The target is a DUF86 domain-containing protein from Campylobacterales.

Target sequence: MSNSLLCDKLQDILEAIEIVQNRTVSILTPDKFTDSDDGLVLFDSILMRLQTIGETLKSIEKSDSVFFAKFADSDIEGAIKLRDIISHHYADINPAIVFDICKNHLDQLKSKIQTMLNEACR

Starting nanobody, numbered sequentially along the chain: QVQLVESGGGLVQAGGSLRLSCAASGSTSRITDMGWYRQAPGKERELVAAISLGTDYTYYADSVKGRFTISRDNAKNTVYLQMNSLKPEDTAVYYCAADLKGSPALYWGQGTQVTVSS

Modelled complex:
Amino acid sequence: MSNSLLCDKLQDILEAIEIVQNRTVSILTPDKFTDSDDGLVLFDSILMRLQTIGETLKSIEKSDSVFFAKFADSDIEGAIKLRDIISHHYADINPAIVFDICKNHLDQLKSKIQTMLNEACR
Amino acid sequence: QVQLVESGGGLVQAGGSLRLSCAASGSTSRITDMGWYRQAPGKERELVAAISLGTDYTYYADSVKGRFTISRDNAKNTVYLQMNSLKPEDTAVYYCAADLKGSPALYWGQGTQVTVSS
């Protein structure tokens, strides 16, 4: 049941986006990621979720290539590229870039994922 | 304890400008960041602009970049939001927020209504 697996993957992405947004709702500037041990734990949790989002999108690209091609755009490709950066350059990631992604780019990605869900999950 | 008082909201025609002010009082030496959120009817509260008082780093939502400018006056513990080229979609209640070192939650003002008519 490829549609069931595709639907589950898209649900997982949507949930990960919502977790990131909820965890960053009270953060005003990227300084919060680095000004305390609690901030560093938060930052690491955000990076893990962003990495998972990109990994799951890559998995969909491999398993459901025709479906993926219908929706591929710069937002989706950027999420996959961010996963590569997190995997290989974790220690050098700029908190300000991550903050901007959380505040300015996740809504667009979330909207795209919801559209994909509506098509794949019936 | 910190209290935040907003002012400067109102009704304005599209293309116009407003300047919001947020004055902080109380234990202001612990404030690390200040910013502006807005909430339109039926929508979630969103961060519009913020400034780090330690580094002067500024953040702007993409929807307001180039039109809004956040600034501060350290002597007065006041943050300003200059809003230019206003659009009907900027209509919202605007809330000042402050983050204090060691505090798990933001401090909030009461909000000021901005209404942009077309």
């Amino acid at each position: 049941m490829s549609n069931s697996l595709l639907c589950d993957k898209l649900q997982d992405i949507l949930e990960a986006i919502e977790i990131v947004q909820n965890r960053t709702v009270s953060i005003l500037t990227p300084d919060k990621f680095t000004d305390s041990d609690d901030g560093l734990v938060l930052f690491d949790s955000i990076l893990m979720r962003l990495q998972t989002i990109g990994e799951t999108l890559k998995s969909i690209e491999k398993s459901d290539s025709v479906f993926f091609a219908k929706f591929a755009d710069s937002d989706i490709e950027g999420a996959i590229k961010l996963r590569d950066i997190i995997s290989h350059h974790y220690a050098d990631i700029n908190p300000a870039i991550v903050f901007d992604i959380c505040k300015n780019h996740l809504d667009q990605l979330k909207s795209k994922i919801q559209t994909m869900l509506n098509e794949a999950c019936r | 304890q910190v209290q935040l008082v907003e002012s400067g909201g109102g009704l304005v025609q599209a293309g116009g400008s407003l300047r919001l002010s947020c004055a902080a009082s109380g234990s202001t030496s612990r404030i690390t960041d200040m910013g502006w959120y807005r909430q339109a009817p039926g929508k979630e509260r969103e961060l519009v602009a913020a400034i780090s008082l330690g580094t002067d780093y500024t953040y702007y939502a993409d929807s307001v970049k180039g039109r809004f400018t956040i600034s501060r006056d350290n002597a007065k513990n006041t943050v300003y939001l200059q809003m230019n080229s206003l659009k009907p979609e900027d209509t919202a209640v605007y809330y000042c927020a402050a983050d204090l070192k060691g505090s798990p939650a933001l401090y909030w003002g009461q909000g000021t209504q901005v209404t942009v008519s077309s």

All structures and outcomes here come from a structural model, so they are plausible predictions that no measurement has verified.

## Variant 1: Asp33Lys and Leu106Phe

With Asp33Lys in CDR1 and Leu106Phe in CDR3, the nanobody is expected to be a weaker binder than the starting design, which remains the reference. Both original residues meet one target loop: Asp33 lies against Leu28 and Thr29 and hydrogen-bonds to Thr29, while Leu106 covers Ser26 and Leu28. Lysine would remove a like-charge pairing with target Asp31, but the model cannot place this variant reliably, and either substitution could be responsible.

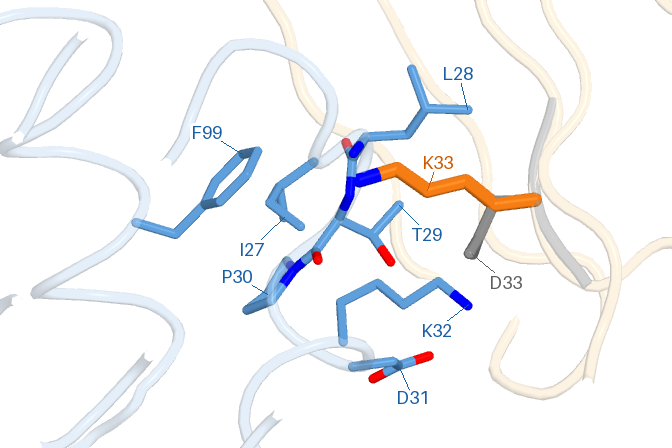
Asp33Lys laid onto the reference pose near target Leu28, Thr29 and Asp31, with the old side chain gray, the new one orange and target residues blue. These views use one predicted model apiece and draw its polar contacts as dashes; only those that persist from model to model count as bonds in the text.

## Variant 2: Tyr59Leu

Tyr59Leu, in CDR2, is disfavored by the calculation. The tyrosine rests on the target's helical residues Phe99, Lys103 and Asn104, and hydrogen-bonds to Asn104. With leucine, no dependable binding mode emerges. Hydrophobicity alone seems insufficient here, perhaps because a short, branched side chain cannot cover the surface that a flat ring does.

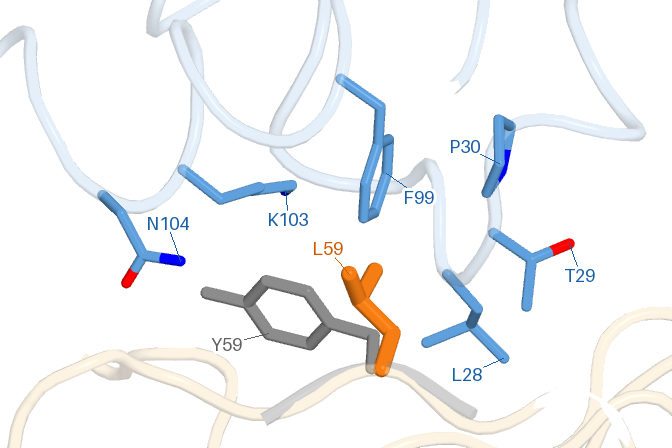
Tyr59Leu superposed on the reference pose beside target Phe99, Lys103 and Asn104.

## Variant 3: Thr32Asn and Asp33Pro

The CDR1 pair Thr32Asn and Asp33Pro underperforms in silico. Binder Thr32 only grazes target Lys32, whereas Asp33 supplies packing and the hydrogen bond to target Thr29. Proline has no polar side chain and restricts the backbone, making it the likelier cause, although the pose is uncertain and the substitutions are not separated.

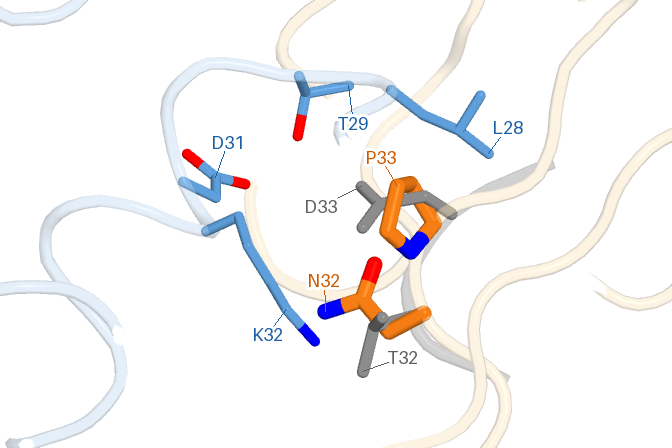
Thr32Asn and Asp33Pro near target Leu28, Thr29, Asp31 and Lys32.

## Variant 4: Thr55Ser

Predicted affinity increases greatly with Thr55Ser in CDR2. Threonine makes only marginal contact with target Asp31, but serine hydrogen-bonds to it, joining binder Ser52. Both side chains have a hydroxyl, so losing the methyl group probably lets that hydroxyl turn toward the carboxylate. The gain belongs to this substitution alone, and the variant becomes the reference.

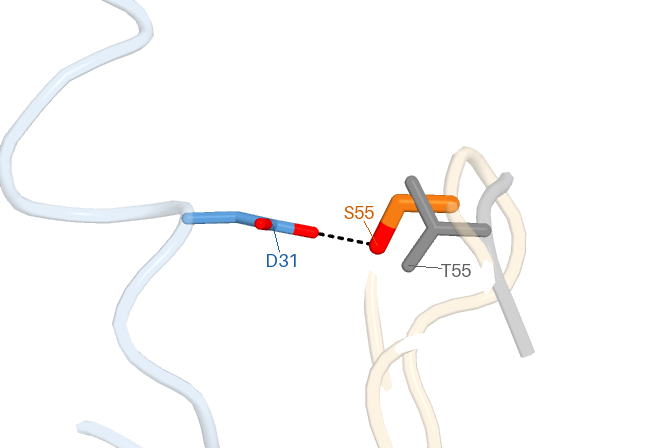
Thr55Ser beside target Asp31.

## Variant 5: Gly35Pro and Tyr59Arg

Combining Gly35Pro in CDR1 with Tyr59Arg is predicted to be severely damaging. In the reference, binder Gly35 lightly touches target Leu28, and Tyr59 sits on the helix bearing Phe99. The variant has no trustworthy pose. Proline may distort the backbone near Leu28, while arginine gives up the aromatic ring and brings positive charge toward target Lys103.

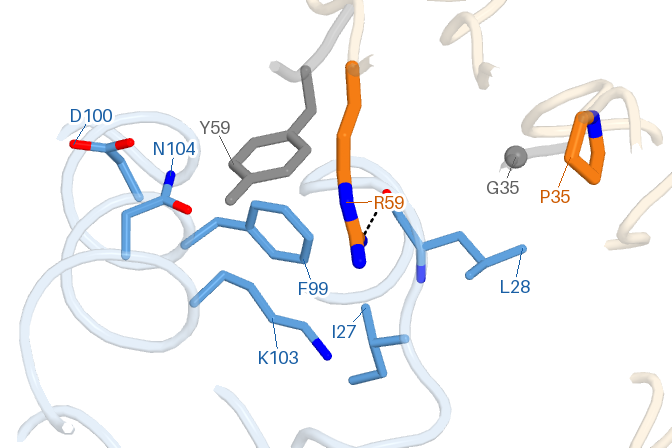
Gly35Pro and Tyr59Arg with target Leu28, Phe99, Lys103 and Asn104.

## Variant 6: Asp33Tyr and Gly35Trp

Asp33Tyr together with Gly35Trp is strongly disfavored by the calculation. The small original residues both face target Leu28, and Asp33 also bonds to Thr29. The model does not settle on a complex, so the new contacts are unknown. Crowding is a reasonable guess, since binder Tyr37, Leu47, Ala50 and Leu106 already surround Leu28 in the starting design.

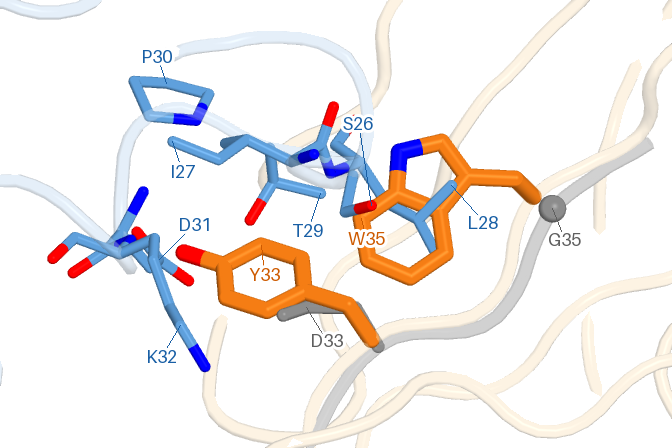
Asp33Tyr and Gly35Trp overlaid on the reference pose around target Leu28, Thr29 and Asp31.

## Variant 7: Ile51Gln and Tyr59Trp

Ile51Gln and Tyr59Trp, both in CDR2, yield a design that outperforms the reference in silico. Tryptophan keeps tyrosine's packing against target Phe99, Lys103 and Asn104, but its hydrogen bond goes to Asp100 instead of Asn104. An indole offers a broad face and an NH donor well suited to a carboxylate.

Gln51, like isoleucine, hardly reaches target Thr29, though neighboring Ser52 now packs against that residue. The contacts point toward tryptophan, but its contribution is not isolated. Both substitutions are carried forward.

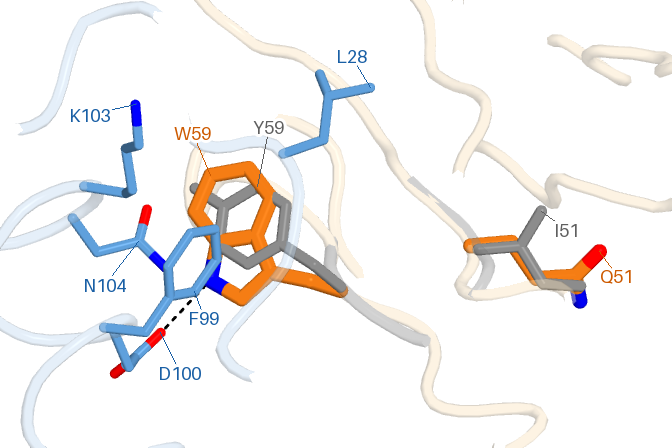
Ile51Gln and Tyr59Trp with target Leu28, Phe99, Asp100, Lys103 and Asn104.

## Variant 8: Ser52Gln and Asp99Glu

Predicted affinity decreases with Ser52Gln in CDR2 and Asp99Glu in CDR3. Locally, both look productive: Gln52 keeps serine's contacts and adds a hydrogen bond to target Thr29, while Glu99 retains the salt bridge to target Lys32 and also packs against it. However, binder Ser55 loses its bond to Asp31, and binder Tyr57 loses contact with target Ala96. The longer side chains may shift CDR2, costing more than their new contacts repay.

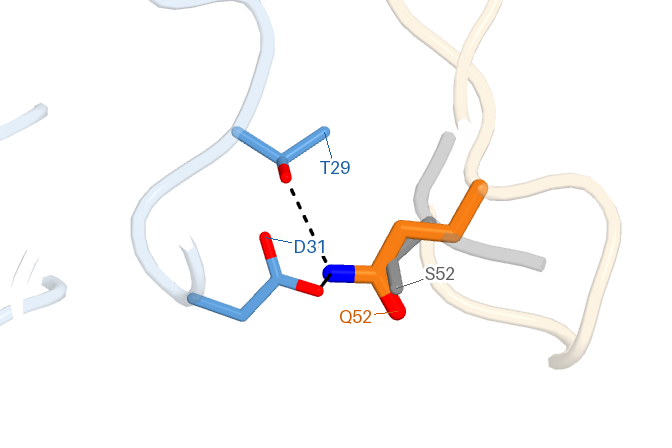
Ser52Gln next to target Thr29 and Asp31.

## Variant 9: Thr32Trp and Trp59Phe

Thr32Trp with Trp59Phe is predicted to be tolerated, performing about as well as the reference, which is kept. Trp32 rests on target Asp35, where threonine only brushed Lys32. Phe59 preserves the packing on target Phe99, Lys103 and Asn104 but cannot hydrogen-bond to Asp100. Binder Leu47 gains contact with Phe99, and Ser52 stops packing on Thr29. The ring at position 59 appears more important than its hydrogen bond, though gains elsewhere could mask a loss.

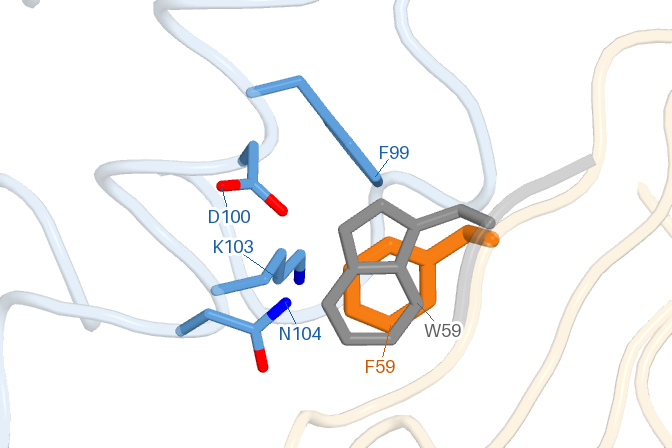
Trp59Phe against target Phe99, Asp100, Lys103 and Asn104.

## Variant 10: Leu100Gly

Leu100Gly, in CDR3, leaves predicted affinity essentially unchanged and is not adopted. Leucine and glycine alike only skim target Lys32, so removing the side chain sacrifices little interface. Binder Ser52 again loses its packing on target Thr29, at no evident cost.

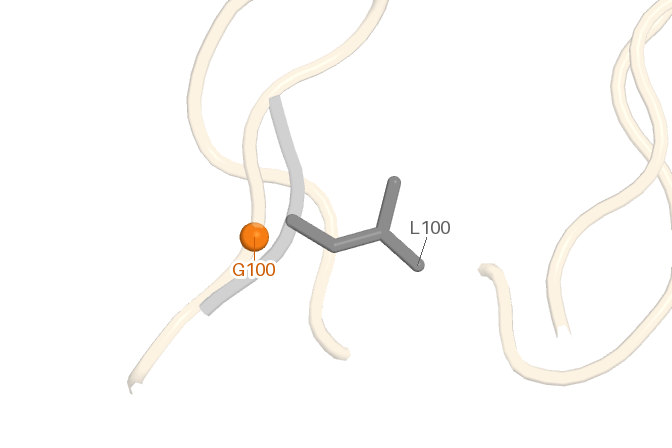
Leu100Gly, with no target residue near enough to be drawn.

## Variant 11: Leu100Ser

The calculation neither favors nor disfavors Leu100Ser, and the reference stands. Leucine's faint contact with target Lys32 gives way to a serine with no consistent partner, and the packing of binder Ser52 on Thr29 lapses. Together with the glycine result, this suggests that the side chain at binder position 100 contributes little.

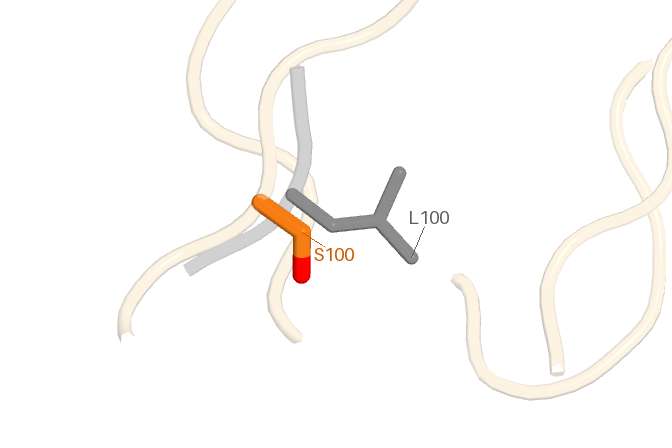
Leu100Ser, with no target residue within drawing range.

## Variant 12: Ser52Met and Trp59Arg

The variant carrying Ser52Met and Trp59Arg is expected to be a much weaker binder. No reliable complex is found. Methionine lacks the hydroxyl that Ser52 offers target Asp31. Arginine could in principle pair with target Asp100, but it removes the ring that lies on Phe99 and Lys103. Either loss might account for the result.

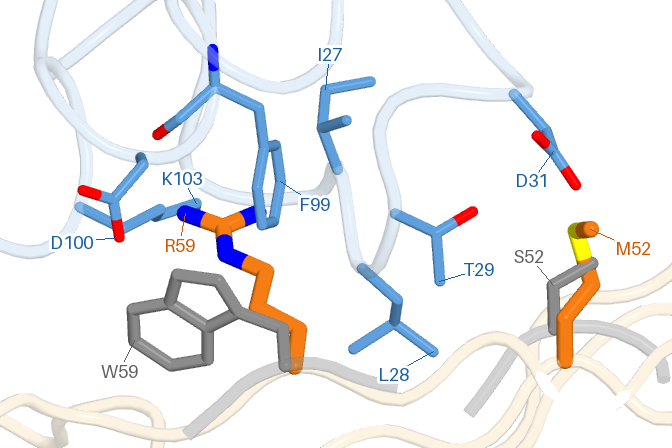
Ser52Met and Trp59Arg laid onto the reference pose near target Thr29, Asp31, Phe99, Asp100 and Lys103.

## Variant 13: Trp59Glu and Leu106Thr

Trp59Glu paired with Leu106Thr underperforms by a wide margin in silico, and its placement on the target is uncertain. Glutamate puts a negative charge where tryptophan bonded to the acidic target Asp100. Threonine offers less nonpolar surface than Leu106 presented to target Ser26 and Leu28. Both regions of the interface may therefore suffer.

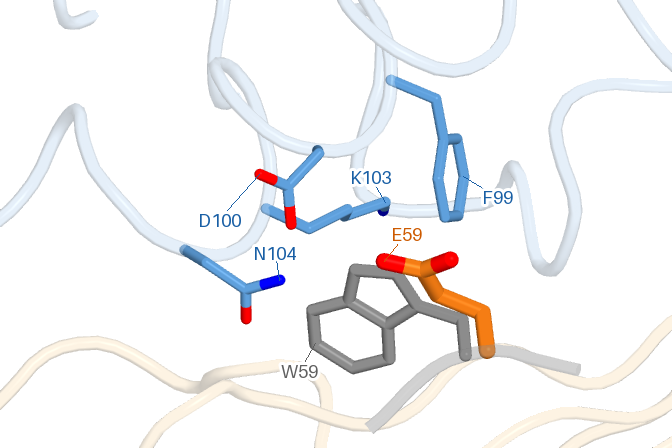
Trp59Glu facing target Phe99, Asp100, Lys103 and Asn104.

## Variant 14: Ala50Arg and Ser52Arg

Predicted affinity falls steeply with Ala50Arg and Ser52Arg in CDR2. Ala50 packs against target Leu28, while Ser52 lies against Thr29 and bonds to Asp31. Although Asp31 could attract an arginine, the model finds no convincing arrangement. Long, charged side chains probably fit poorly where such small ones meet the target loop.

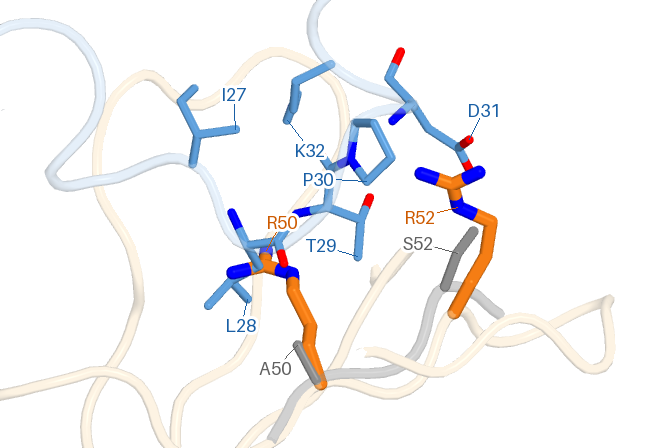
Ala50Arg and Ser52Arg superposed on the reference pose by target Leu28, Thr29 and Asp31.

## Variant 15: Thr32Lys and Tyr57Leu

Thr32Lys in CDR1 with Tyr57Leu in CDR2 is predicted to be highly damaging. Binder Lys32 forms a salt bridge with target Asp35, replacing threonine's marginal contact. Meanwhile, Tyr57's packing across target Thr29, Pro30 and Ala96 disappears, and leucine merely grazes Asp31. Losing this ring is the likelier cause, and an exposed salt bridge may be poor compensation, but neither substitution is tested alone.

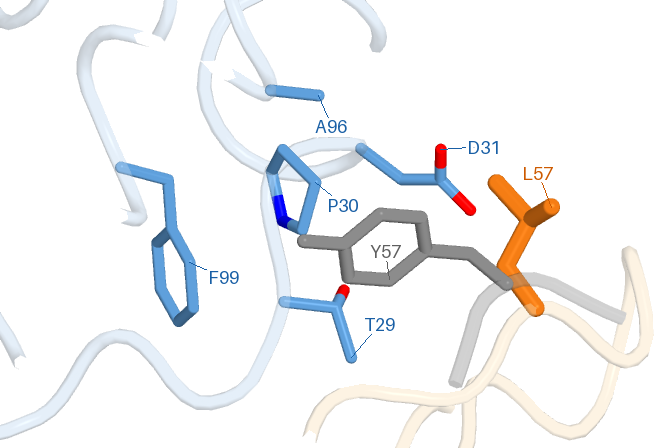
Tyr57Leu near target Thr29, Pro30, Asp31 and Ala96.

## Variant 16: Trp59Ser

On its own, Trp59Ser is heavily disfavored by the calculation, leaving no well-defined pose. Serine can donate a hydrogen bond, but it is too small to reproduce tryptophan's coverage of target Phe99, Lys103 and Asn104. As with leucine, the single substitution supports the inference that position 59 needs an aromatic ring.

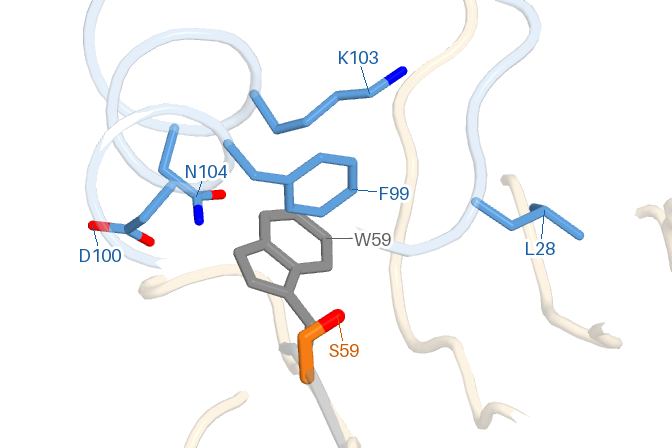
Trp59Ser opposite target Phe99, Asp100, Lys103 and Asn104.

## Variant 17: Thr32Ala and Gly35Ala

Thr32Ala and Gly35Ala are together predicted to be advantageous. Ala32 remains peripheral, but Ala35 packs against target Leu28, which glycine scarcely reached. A methyl group may fill a gap that proline and tryptophan do not suit.

Nearby contacts rearrange. Binder Asp33 gains a salt bridge to target Lys32, the backbone of binder Leu100 hydrogen-bonds to that lysine, and binder Asp99 reaches Leu28. Binder Ala50 loses its packing on Leu28, as does Tyr57 on Thr29. Neither alanine can be credited separately, and both are kept.

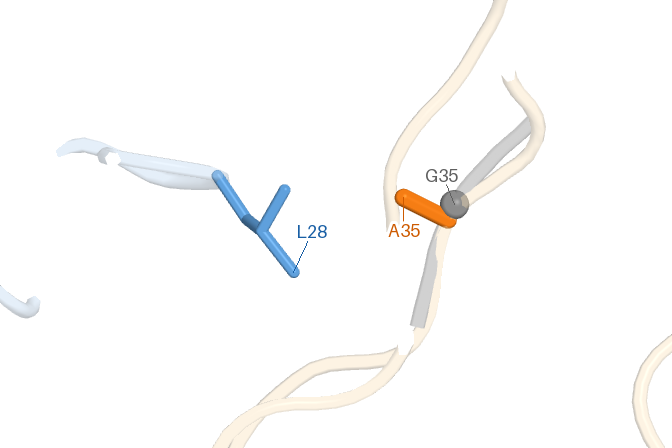
Gly35Ala beside target Leu28.

## The resulting design

The best design overall is variant 17, which carries Thr32Ala, Gly35Ala, Ile51Gln, Thr55Ser and Tyr59Trp. It is expected to be a much stronger binder than the starting nanobody, and its interface is modelled with confidence.

Final sequence: QVQLVESGGGLVQAGGSLRLSCAASGSTSRIADMAWYRQAPGKERELVAAQSLGSDYTWYADSVKGRFTISRDNAKNTVYLQMNSLKPEDTAVYYCAADLKGSPALYWGQGTQVTVSS

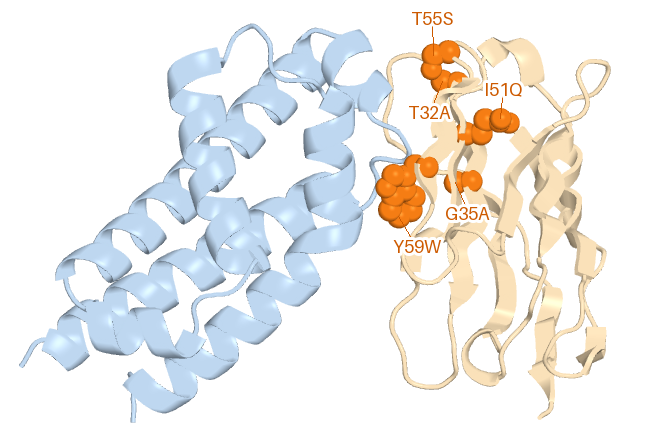
The whole final complex, with the target pale blue, the binder pale orange and side chains that differ from the start as orange spheres.

## What the predictions favor

Around the target's Leu28 loop, the predictions favor a close fit. Binder Ala35, Tyr37 and Leu106 provide nonpolar contact, with framework Tyr37 also bonding to the backbone of target Val25. Beside the loop, short polar side chains suit the site: Ser52 and Ser55 bond to target Asp31, Asp33 bonds to Thr29, and Asp33 and Asp99 pair with target Lys32.

On the helical surface, the predictions favor aromatic rings. Position 59 covers target Phe99, Lys103 and Asn104, with tryptophan also bonding to Asp100, and tyrosine and phenylalanine appearing workable. Tyr57 covers target Pro30 and Ala96, while framework Tyr60 and Asp62 hydrogen-bond to Asn104. The side chain at binder position 100 matters little, and position 32 seems to accept small or large residues.

The clearest things to avoid are a nonaromatic residue at position 59 and the extra methyl of threonine at 55. Paired substitutions also argue, less decisively, against proline or bulk at 33 and 35, long side chains at 50 and 52, and replacing Tyr57 or Leu106. An added hydrogen bond or salt bridge is not predicted to help when it comes at the expense of these existing contacts.